Target, general stress protein 26 from Hyphomicrobiales: MANEEDTGKTQAELESHVWKLAEKIQFALYTARDGDGIVQWPLTANVDKEANAIYFLVDNGGTQYDHLARSPEVTLGFADHPKYVVVQGEAGISNDRAKIRELFSPFAKAWWDSADDPAIRLLTVVPWRAEYWDSGNSLVASAVMLTAAVTGTKPAVGEHAKVAM

Starting minibinder, 88 residues: MDIENAKELAELFKKEGFDVYPVEEEGKPKIVFKVNDDRTFTIELEDDDNYIIRVEKDLDDEVLSALNFAILVLKAYNPKAKVVIEVI

In silico complex, binder last:
Amino acid sequence: MANEEDTGKTQAELESHVWKLAEKIQFALYTARDGDGIVQWPLTANVDKEANAIYFLVDNGGTQYDHLARSPEVTLGFADHPKYVVVQGEAGISNDRAKIRELFSPFAKAWWDSADDPAIRLLTVVPWRAEYWDSGNSLVASAVMLTAAVTGTKPAVGEHAKVAM
Amino acid sequence: MDIENAKELAELFKKEGFDVYPVEEEGKPKIVFKVNDDRTFTIELEDDDNYIIRVEKDLDDEVLSALNFAILVLKAYNPKAKVVIEVI
Repeated sequence: MANEEDTGKTQAELESHVWKLAEKIQFALYTARDGDGIVQWPLTANVDKEANAIYFLVDNGGTQYDHLARSPEVTLGFADHPKYVVVQGEAGISNDRAKIRELFSPFAKAWWDSADDPAIRLLTVVPWRAEYWDSGNSLVASAVMLTAAVTGTKPAVGEHAKVAM
Repeated sequence: MDIENAKELAELFKKEGFDVYPVEEEGKPKIVFKVNDDRTFTIELEDDDNYIIRVEKDLDDEVLSALNFAILVLKAYNPKAKVVIEVI
């Protein structure tokens, strides 16, 4: 289904635009299932196209991310009107202190005093599909399968993630 | 919200490229966001900034994507928007 609209762009070009836009916006609306319900909250993304990953520093104080054990699928929304990107991926929580320290910025000091705070955890989202909108022009709404990492990155959830980035 | 506000909200989503239309249920205007042939959800403005989205269970990826887009659009046009999702 990706690239079926006549945009004049290849799949690789569309994927590149999605990654660049997500990286520029950074602010993401996180949405996920929690049993029969939905949870959502804003997060600030650290986008890494080369790793096929979107990272978030989060607080592991309590049960906020317990839903991932039952349903690891998440949706991330990025908006810079009139442009929007919604990314579908699989998420996991880790205590990767090296990556946490690498990503810790002055911006993170609004939440934690230092990168060594033991409450900090790494939320990693491995994306497999995105949808891109540029609604200000009324020209294009495009769905993009994010496939860049299938041949070079292990899928997050076995075989069904073959089309994932 | 009244019917004119529902029509305005529907037009806002239509400008963003979404399949949305106003309805009135039990005398209450709201808009219907069509996710696909089988799935919809409704959006209602309770007051100036408080929105309720009502969506049926069986929340697949397409529905979650549409919910995320709807909230992004609402907040882009009303930065004060507060959105509550009710799963029914």

All structures and binding outcomes described here are computed predictions, not measurements.

## Design 1

Mutating the binder's tyrosine 77 to valine gives a variant predicted to bind less strongly than the starting design. Tyr77, in helix 2, rests against target His81, whereas valine makes no lasting target contact. The shorter side chain may simply lack the reach, and its branched shape is also less suited to a helix. The starting design remains the current lead.

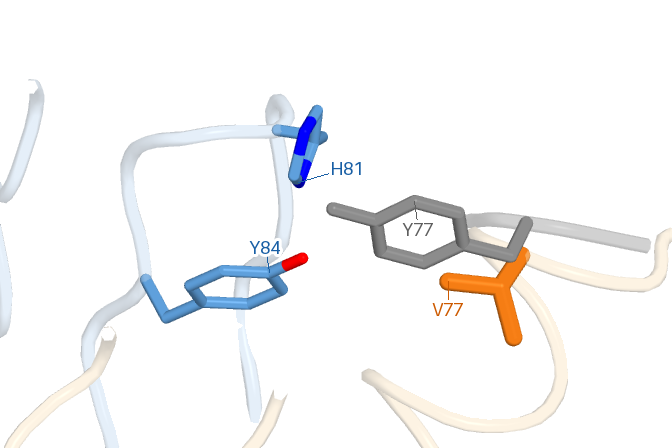
Tyrosine 77 to valine, with the old side chain in gray, the new one in orange, and target His81 and Tyr84 in blue. Each close-up shows one of several predicted models, with close polar atoms joined by dashes; some don't hold up in repeat predictions, and the text doesn't count them.

## Design 2

With leucine 12 to glutamate and tyrosine 77 to arginine, the binder's predicted hold on the target is firmer than the current lead's. Position 12, in helix 1, has no steady target contact before or after, and Arg77 gives up target His81 just as valine does, so that contact appears dispensable. Binder Asn68 switches from packing against target Thr75 to hydrogen bonding with it. The contacts neither clearly explain the gain nor assign it to one mutation. Both are carried forward.

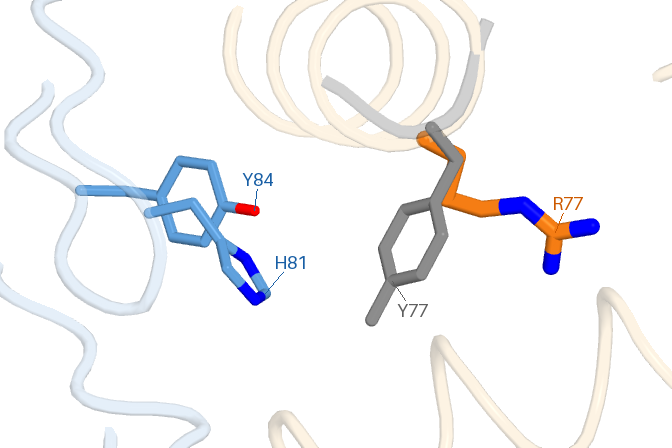
Tyrosine 77 to arginine, shown with target His81 and Tyr84.

## Design 3

The binder is modified by leucine 59 to phenylalanine, and its predicted affinity rises. Both loop residues make a backbone hydrogen bond to target Arg33 and pack against Arg33 and Ile38. Since the partners are unchanged, a plausible inference is that the broad aromatic ring covers the same surface more fully. Phe59 is retained.

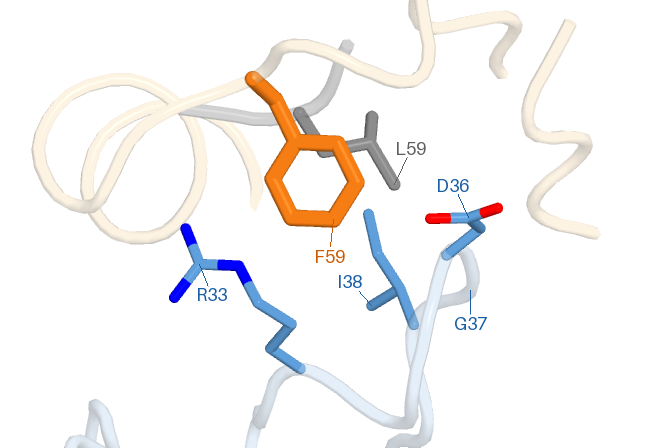
Leucine 59 to phenylalanine, beside target Arg33, Asp36, Gly37 and Ile38.

## Design 4

The predicted affinity conferred by leucine 72 to methionine with isoleucine 85 to lysine trails far behind that of the current lead. Binder Leu72, in helix 2, normally sits on target Leu29, Gly77, Ala79 and Tyr84, while Ile85, in strand 5, meets target Ile38. The variant cannot be placed reliably on the target. A more flexible side chain and a new charge may each disturb nonpolar packing, but their effects are inseparable here. Neither is kept.

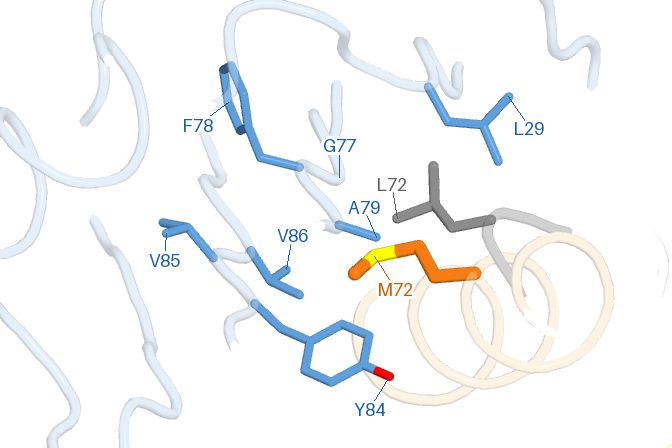
Leucine 72 to methionine, among target residues including Leu29, Gly77, Ala79 and Tyr84.

## Design 5

For the variant combining glutamate 16 to leucine and isoleucine 71 to serine, predicted affinity is higher than for the current lead. In binder helix 1, Leu16 keeps the backbone hydrogen bond to target Trp133 but loses glutamate's bond to Ser135. In helix 2, Ser71 trades packing on target Leu29 for a hydrogen bond to Gln40.

Binder Asn68 now bonds to the backbone of target Gly77 and packs against Thr75 instead of bonding to it, and binder Leu72 also reaches target Phe78. The smaller serine may let the helix settle closer, and leucine may suit the aromatic surroundings better than a charge. Both mutations join the current lead, their separate contributions unknown.

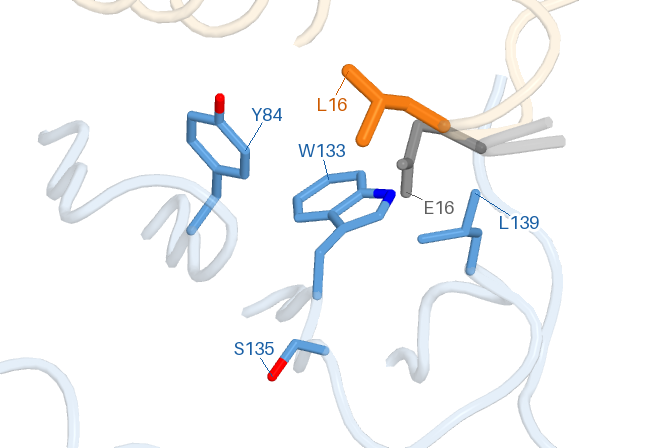
Glutamate 16 to leucine, near target Tyr84, Trp133, Ser135 and Leu139.

## Design 6

Phenylalanine 59 to glutamate and leucine 72 to lysine are assessed together, and the variant is predicted to bind far less strongly than the current lead. The binder adopts a different pose. Its Glu59 loses target Arg33 and Ile38, and its Lys72 leaves the nonpolar patch to lie against target Pro72 and Glu90, with a salt bridge to Glu73. The cost of burying charges probably disfavors the original arrangement. Both mutations are dropped.

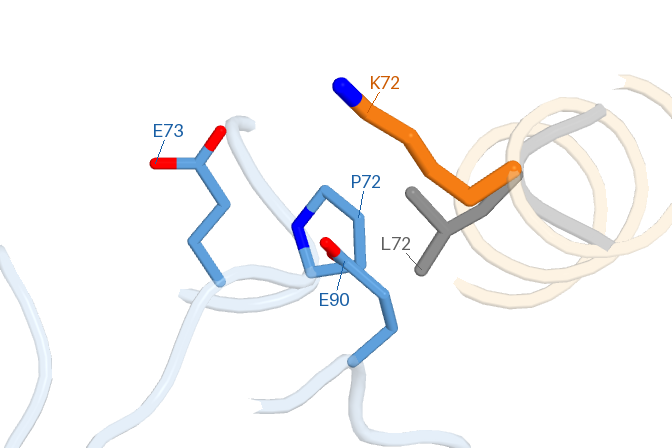
Leucine 72 to lysine, with the earlier binder overlaid on the variant's pose near target Pro72, Glu73 and Glu90.

## Design 7

Judged against the current lead, the glycine 17 to proline variant has a looser predicted hold on the target. Gly17, in a binder loop, only grazes target Met1 and Leu139, whereas proline packs against Trp133 and Ala141. Binder Ser65 and Asn68 exchange packing for hydrogen bonds to target Gln88 and Thr75, respectively, but binder Leu16 loses its backbone bond to Trp133. Proline's rigid ring may distort the turn that supports this bond. Glycine stays.

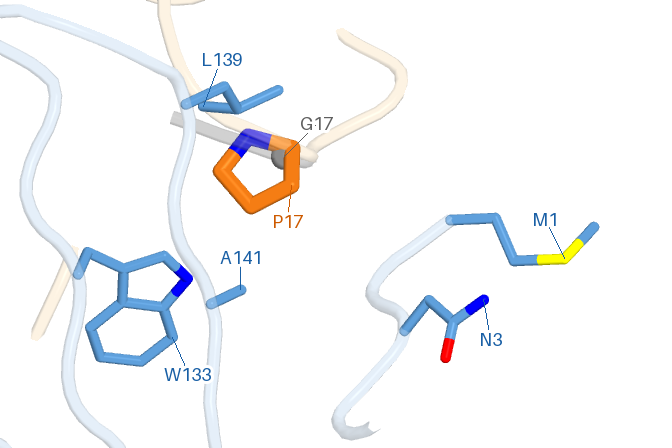
Glycine 17 to proline, with target Met1, Asn3, Trp133, Leu139 and Ala141.

## Design 8

When the binder is changed by phenylalanine 18 to tyrosine, its predicted affinity holds roughly steady. In the current lead this loop residue has no persistent target contact. Tyrosine lies against target Met1 and Trp133, while binder Ile85 loses its packing on target Gln40. These changes may offset each other, and the mutation is not adopted.

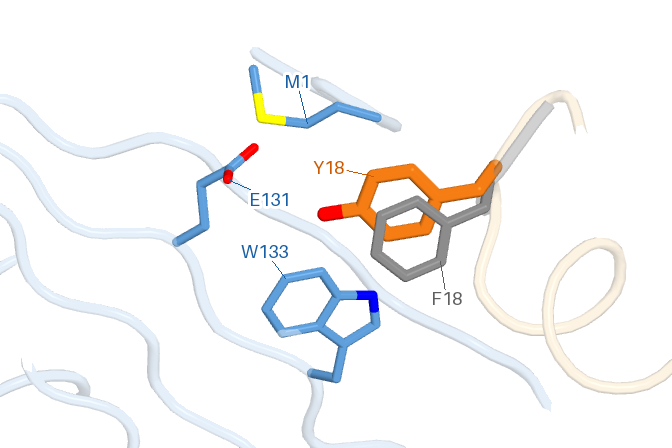
Phenylalanine 18 to tyrosine, near target Met1, Glu131 and Trp133.

## Design 9

Lysine 57 to valine with leucine 72 to asparagine confers a predicted affinity far below the current lead's. The mutations remove a binder loop's salt bridge to target Asp36 and put a polar amide where leucine covers the nonpolar patch. No dependable binding arrangement emerges, so new contacts cannot be read. Either loss could contribute, and the current lead is unchanged.

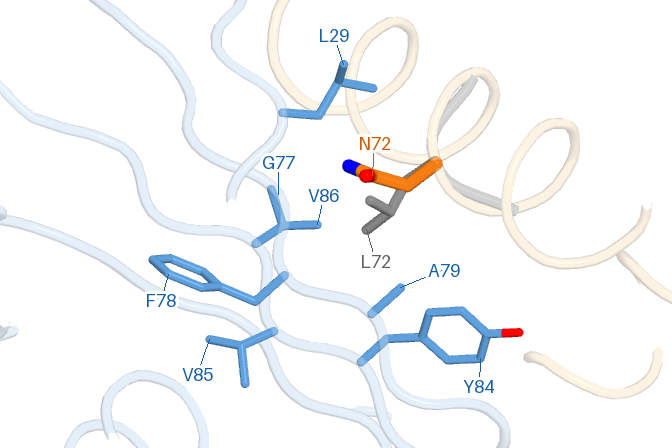
Leucine 72 to asparagine, with the variant superimposed on the earlier design's pose beside target residues including Leu29, Gly77, Phe78, Ala79 and Tyr84.

## Design 10

For lysine 15 to leucine, predicted affinity is similar to that of the current lead. Lys15, in binder helix 1, leans on target Leu139, which leucine only brushes. Added hydrophobicity seems to bring nothing without closer packing, and lysine is retained.

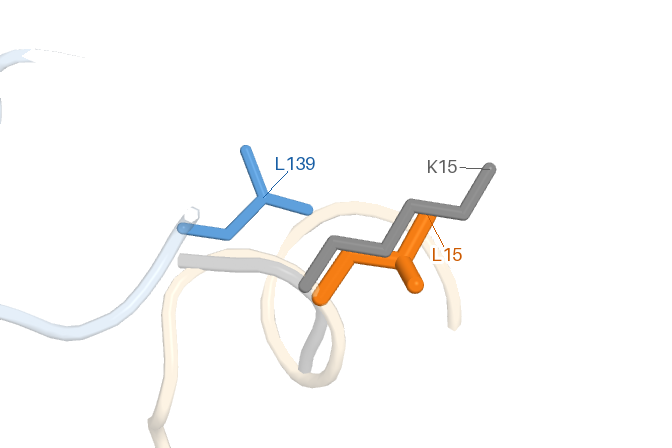
Lysine 15 to leucine, beside target Leu139.

## Design 11

The variant carrying phenylalanine 69 to tyrosine and leucine 72 to tyrosine is predicted to bind much less strongly than the current lead. Binder Phe69 ordinarily contacts target Tyr84, Val86 and Trp133, one helical turn from Leu72. With both tyrosines, the binder's position on the target is uncertain. Extra bulk and hydroxyl groups may fit poorly on this closely packed face, though neither mutation is tested alone. Both are discarded.

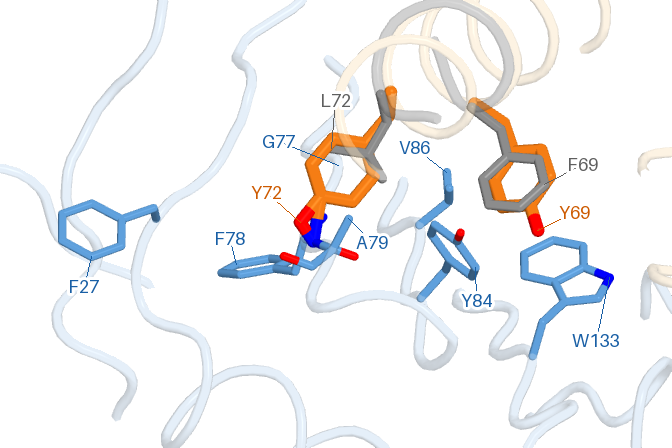
Phenylalanine 69 to tyrosine and leucine 72 to tyrosine, among target residues including Phe27, Gly77, Tyr84, Val86 and Trp133.

## Design 12

With lysine 15 to glycine, the modelled hold on the target is neither appreciably firmer nor looser than the current lead's. Removing the binder side chain leaves only a marginal contact with target Leu139. Together with the leucine result, this suggests that packing at position 15 contributes little. Lys15 again stays.

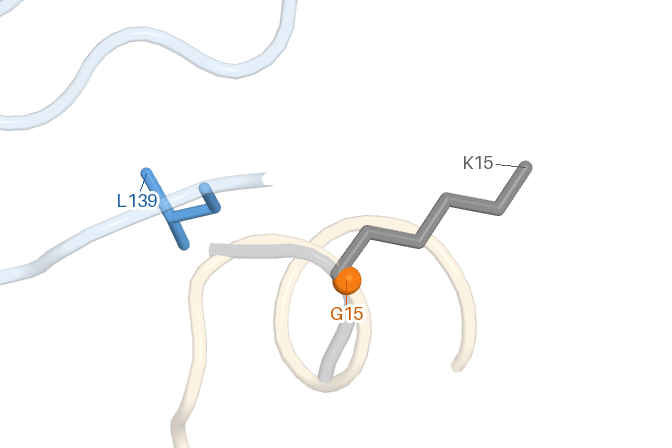
Lysine 15 to glycine, beside target Leu139.

## Design 13

Phenylalanine 69 to leucine is introduced into the binder, and predicted affinity rises. Leu69 keeps target Tyr84 and Trp133 but no longer reaches Val86. Elsewhere, binder Leu16 gains packing on target Ser135, and binder Leu64 shifts from target Thr31 to Arg33. Binder Ser65 replaces packing on target Gln88 with a hydrogen bond, while binder Asn68 stops packing against target Thr75. The smaller side chain may allow helix 2 to seat better as a whole. Leu69 is carried forward.

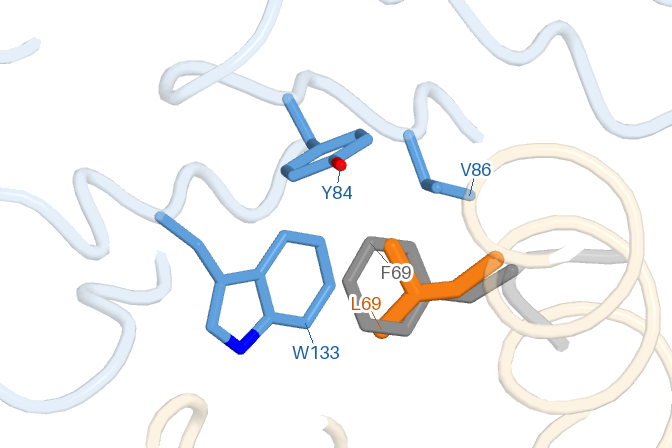
Phenylalanine 69 to leucine, with target Tyr84, Val86 and Trp133.

## Design 14

The affinity predicted for isoleucine 88 to valine about equals that of the current lead. Neither side chain at this terminal position of binder strand 5 engages the target steadily, which is consistent with a neutral result. Isoleucine is kept.

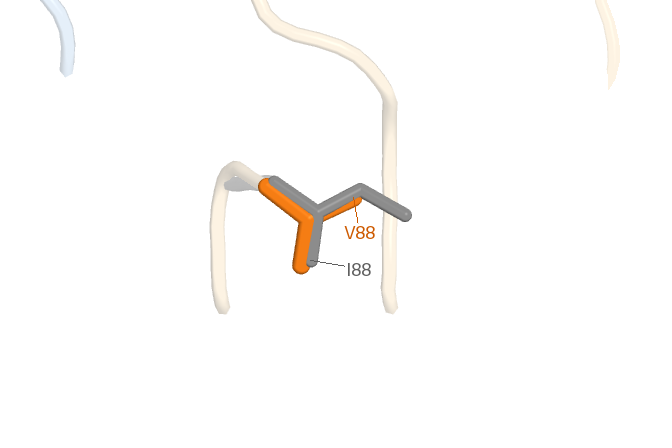
Isoleucine 88 to valine, with no target residue near enough to be drawn.

## Design 15

For aspartate 61 to arginine, computed affinity is comparable to the current lead's. Asp61, in binder helix 2, forms salt bridges with target Arg33 and Lys162. Arginine instead pairs with target Glu73, packs against Trp128 and makes a backbone hydrogen bond to Gln88. Binder Val87 gains contact with target Asp36, and binder Leu64 loses target Arg33. The reversal is probably tolerated because partners of either charge lie within reach. Asp61 remains.

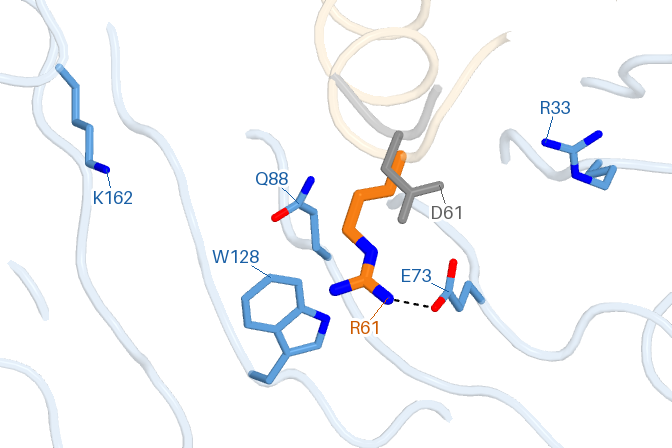
Aspartate 61 to arginine, among target Arg33, Glu73, Gln88, Trp128 and Lys162.

## Design 16

The alanine 76 to threonine variant is expected to bind about as strongly as the current lead. Ala76, in binder helix 2, scarcely reaches target Tyr84, whereas threonine rests on target His81. This again suggests that contact with His81 is worth little by itself, and the mutation is not retained.

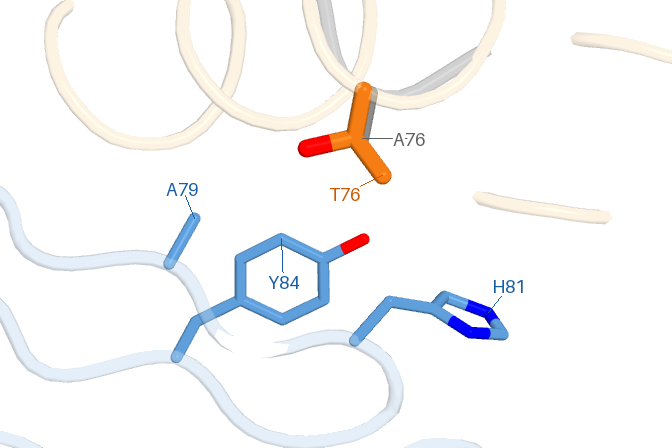
Alanine 76 to threonine, near target Ala79, His81 and Tyr84.

## Design 17

Leucine 67 to glutamate with asparagine 68 to glutamine leaves the binder's predicted hold far looser than the current lead's. In helix 2, Leu67 only skims target Thr31, Ile38 and Gln40, while glutamate hydrogen bonds to Gln40. Binder Asn68 bonds to target Thr31, Thr75 and the Leu29 backbone. Glutamine bonds to target Thr31, Gln40 and the backbones of Leu29 and Thr75, and its packing moves from Thr31 to Thr75, Leu76, Gly77 and Val86. Binder Leu16 loses target Ser135.

These largely expanded contacts do not explain the decline. Crowding by the longer amide or partial burial of glutamate is possible. Neither mutation is kept.

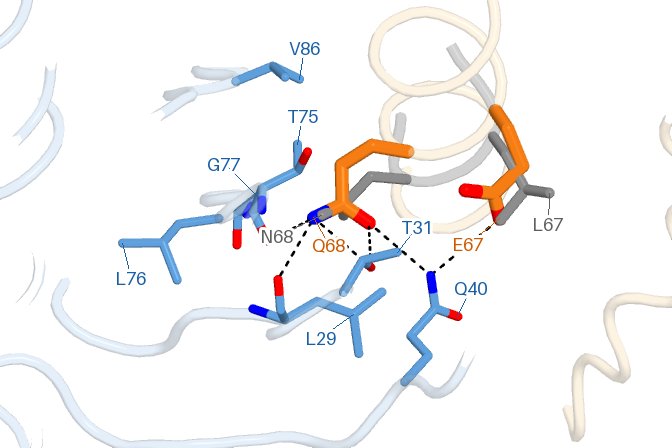
Leucine 67 to glutamate and asparagine 68 to glutamine, with target residues including Leu29, Thr31, Gln40 and Thr75.

## Final design and interface preferences

Design 13 is the best overall, with a confidently modelled interface and predicted binding far stronger than at the start. It carries leucine 12 to glutamate, glutamate 16 to leucine, leucine 59 to phenylalanine, phenylalanine 69 to leucine, isoleucine 71 to serine and tyrosine 77 to arginine.

Final sequence: MDIENAKELAEEFKKLGFDVYPVEEEGKPKIVFKVNDDRTFTIELEDDDNYIIRVEKDFDDEVLSALNLASLVLKARNPKAKVVIEVI

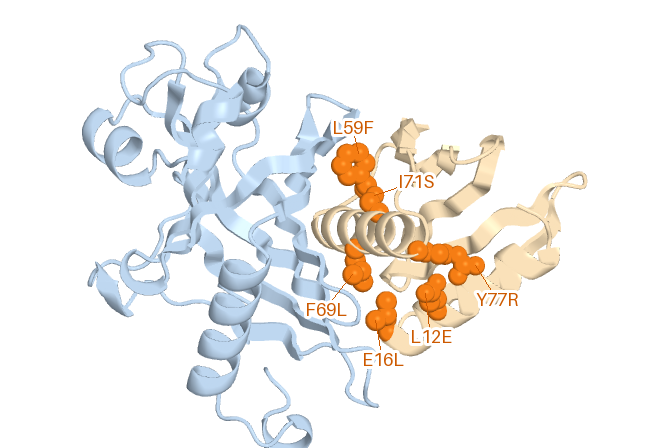
The final complex, with the target in pale blue, the binder in pale orange and side chains that differ from the start as orange spheres.

The predictions favor a binder whose helix 2 lays medium-sized nonpolar side chains on the target's strands. Leu72 covers target Leu29, Gly77, Phe78, Ala79 and Tyr84, and leucine is preferred to phenylalanine at position 69, against target Tyr84 and Trp133. Short polar residues complete this face: Asn68 bonds to target Leu29, Thr31 and Thr75, Ser65 to target Gln88, and Ser71 to target Gln40.

On one flank, the models favor aromatic Phe59 against target Arg33 and Ile38, with binder Leu64, Ile85 and Val87 also gathered around Ile38. On the other, binder Leu16 and Phe18 meet target Trp133, with glycine preferred to proline between them. Binder position 61 accepts either charge, and the substitutions tried at 15, 76 and 88 make little predicted difference.

The predictions argue against placing charges at binder positions 59, 67 and 85, lengthening Asn68, or replacing Leu72 with a more flexible, polar or bulky residue. These cautions rest on paired mutations, but every design that replaces Leu72 is predicted to bind far more weakly, making leucine there the feature most worth preserving.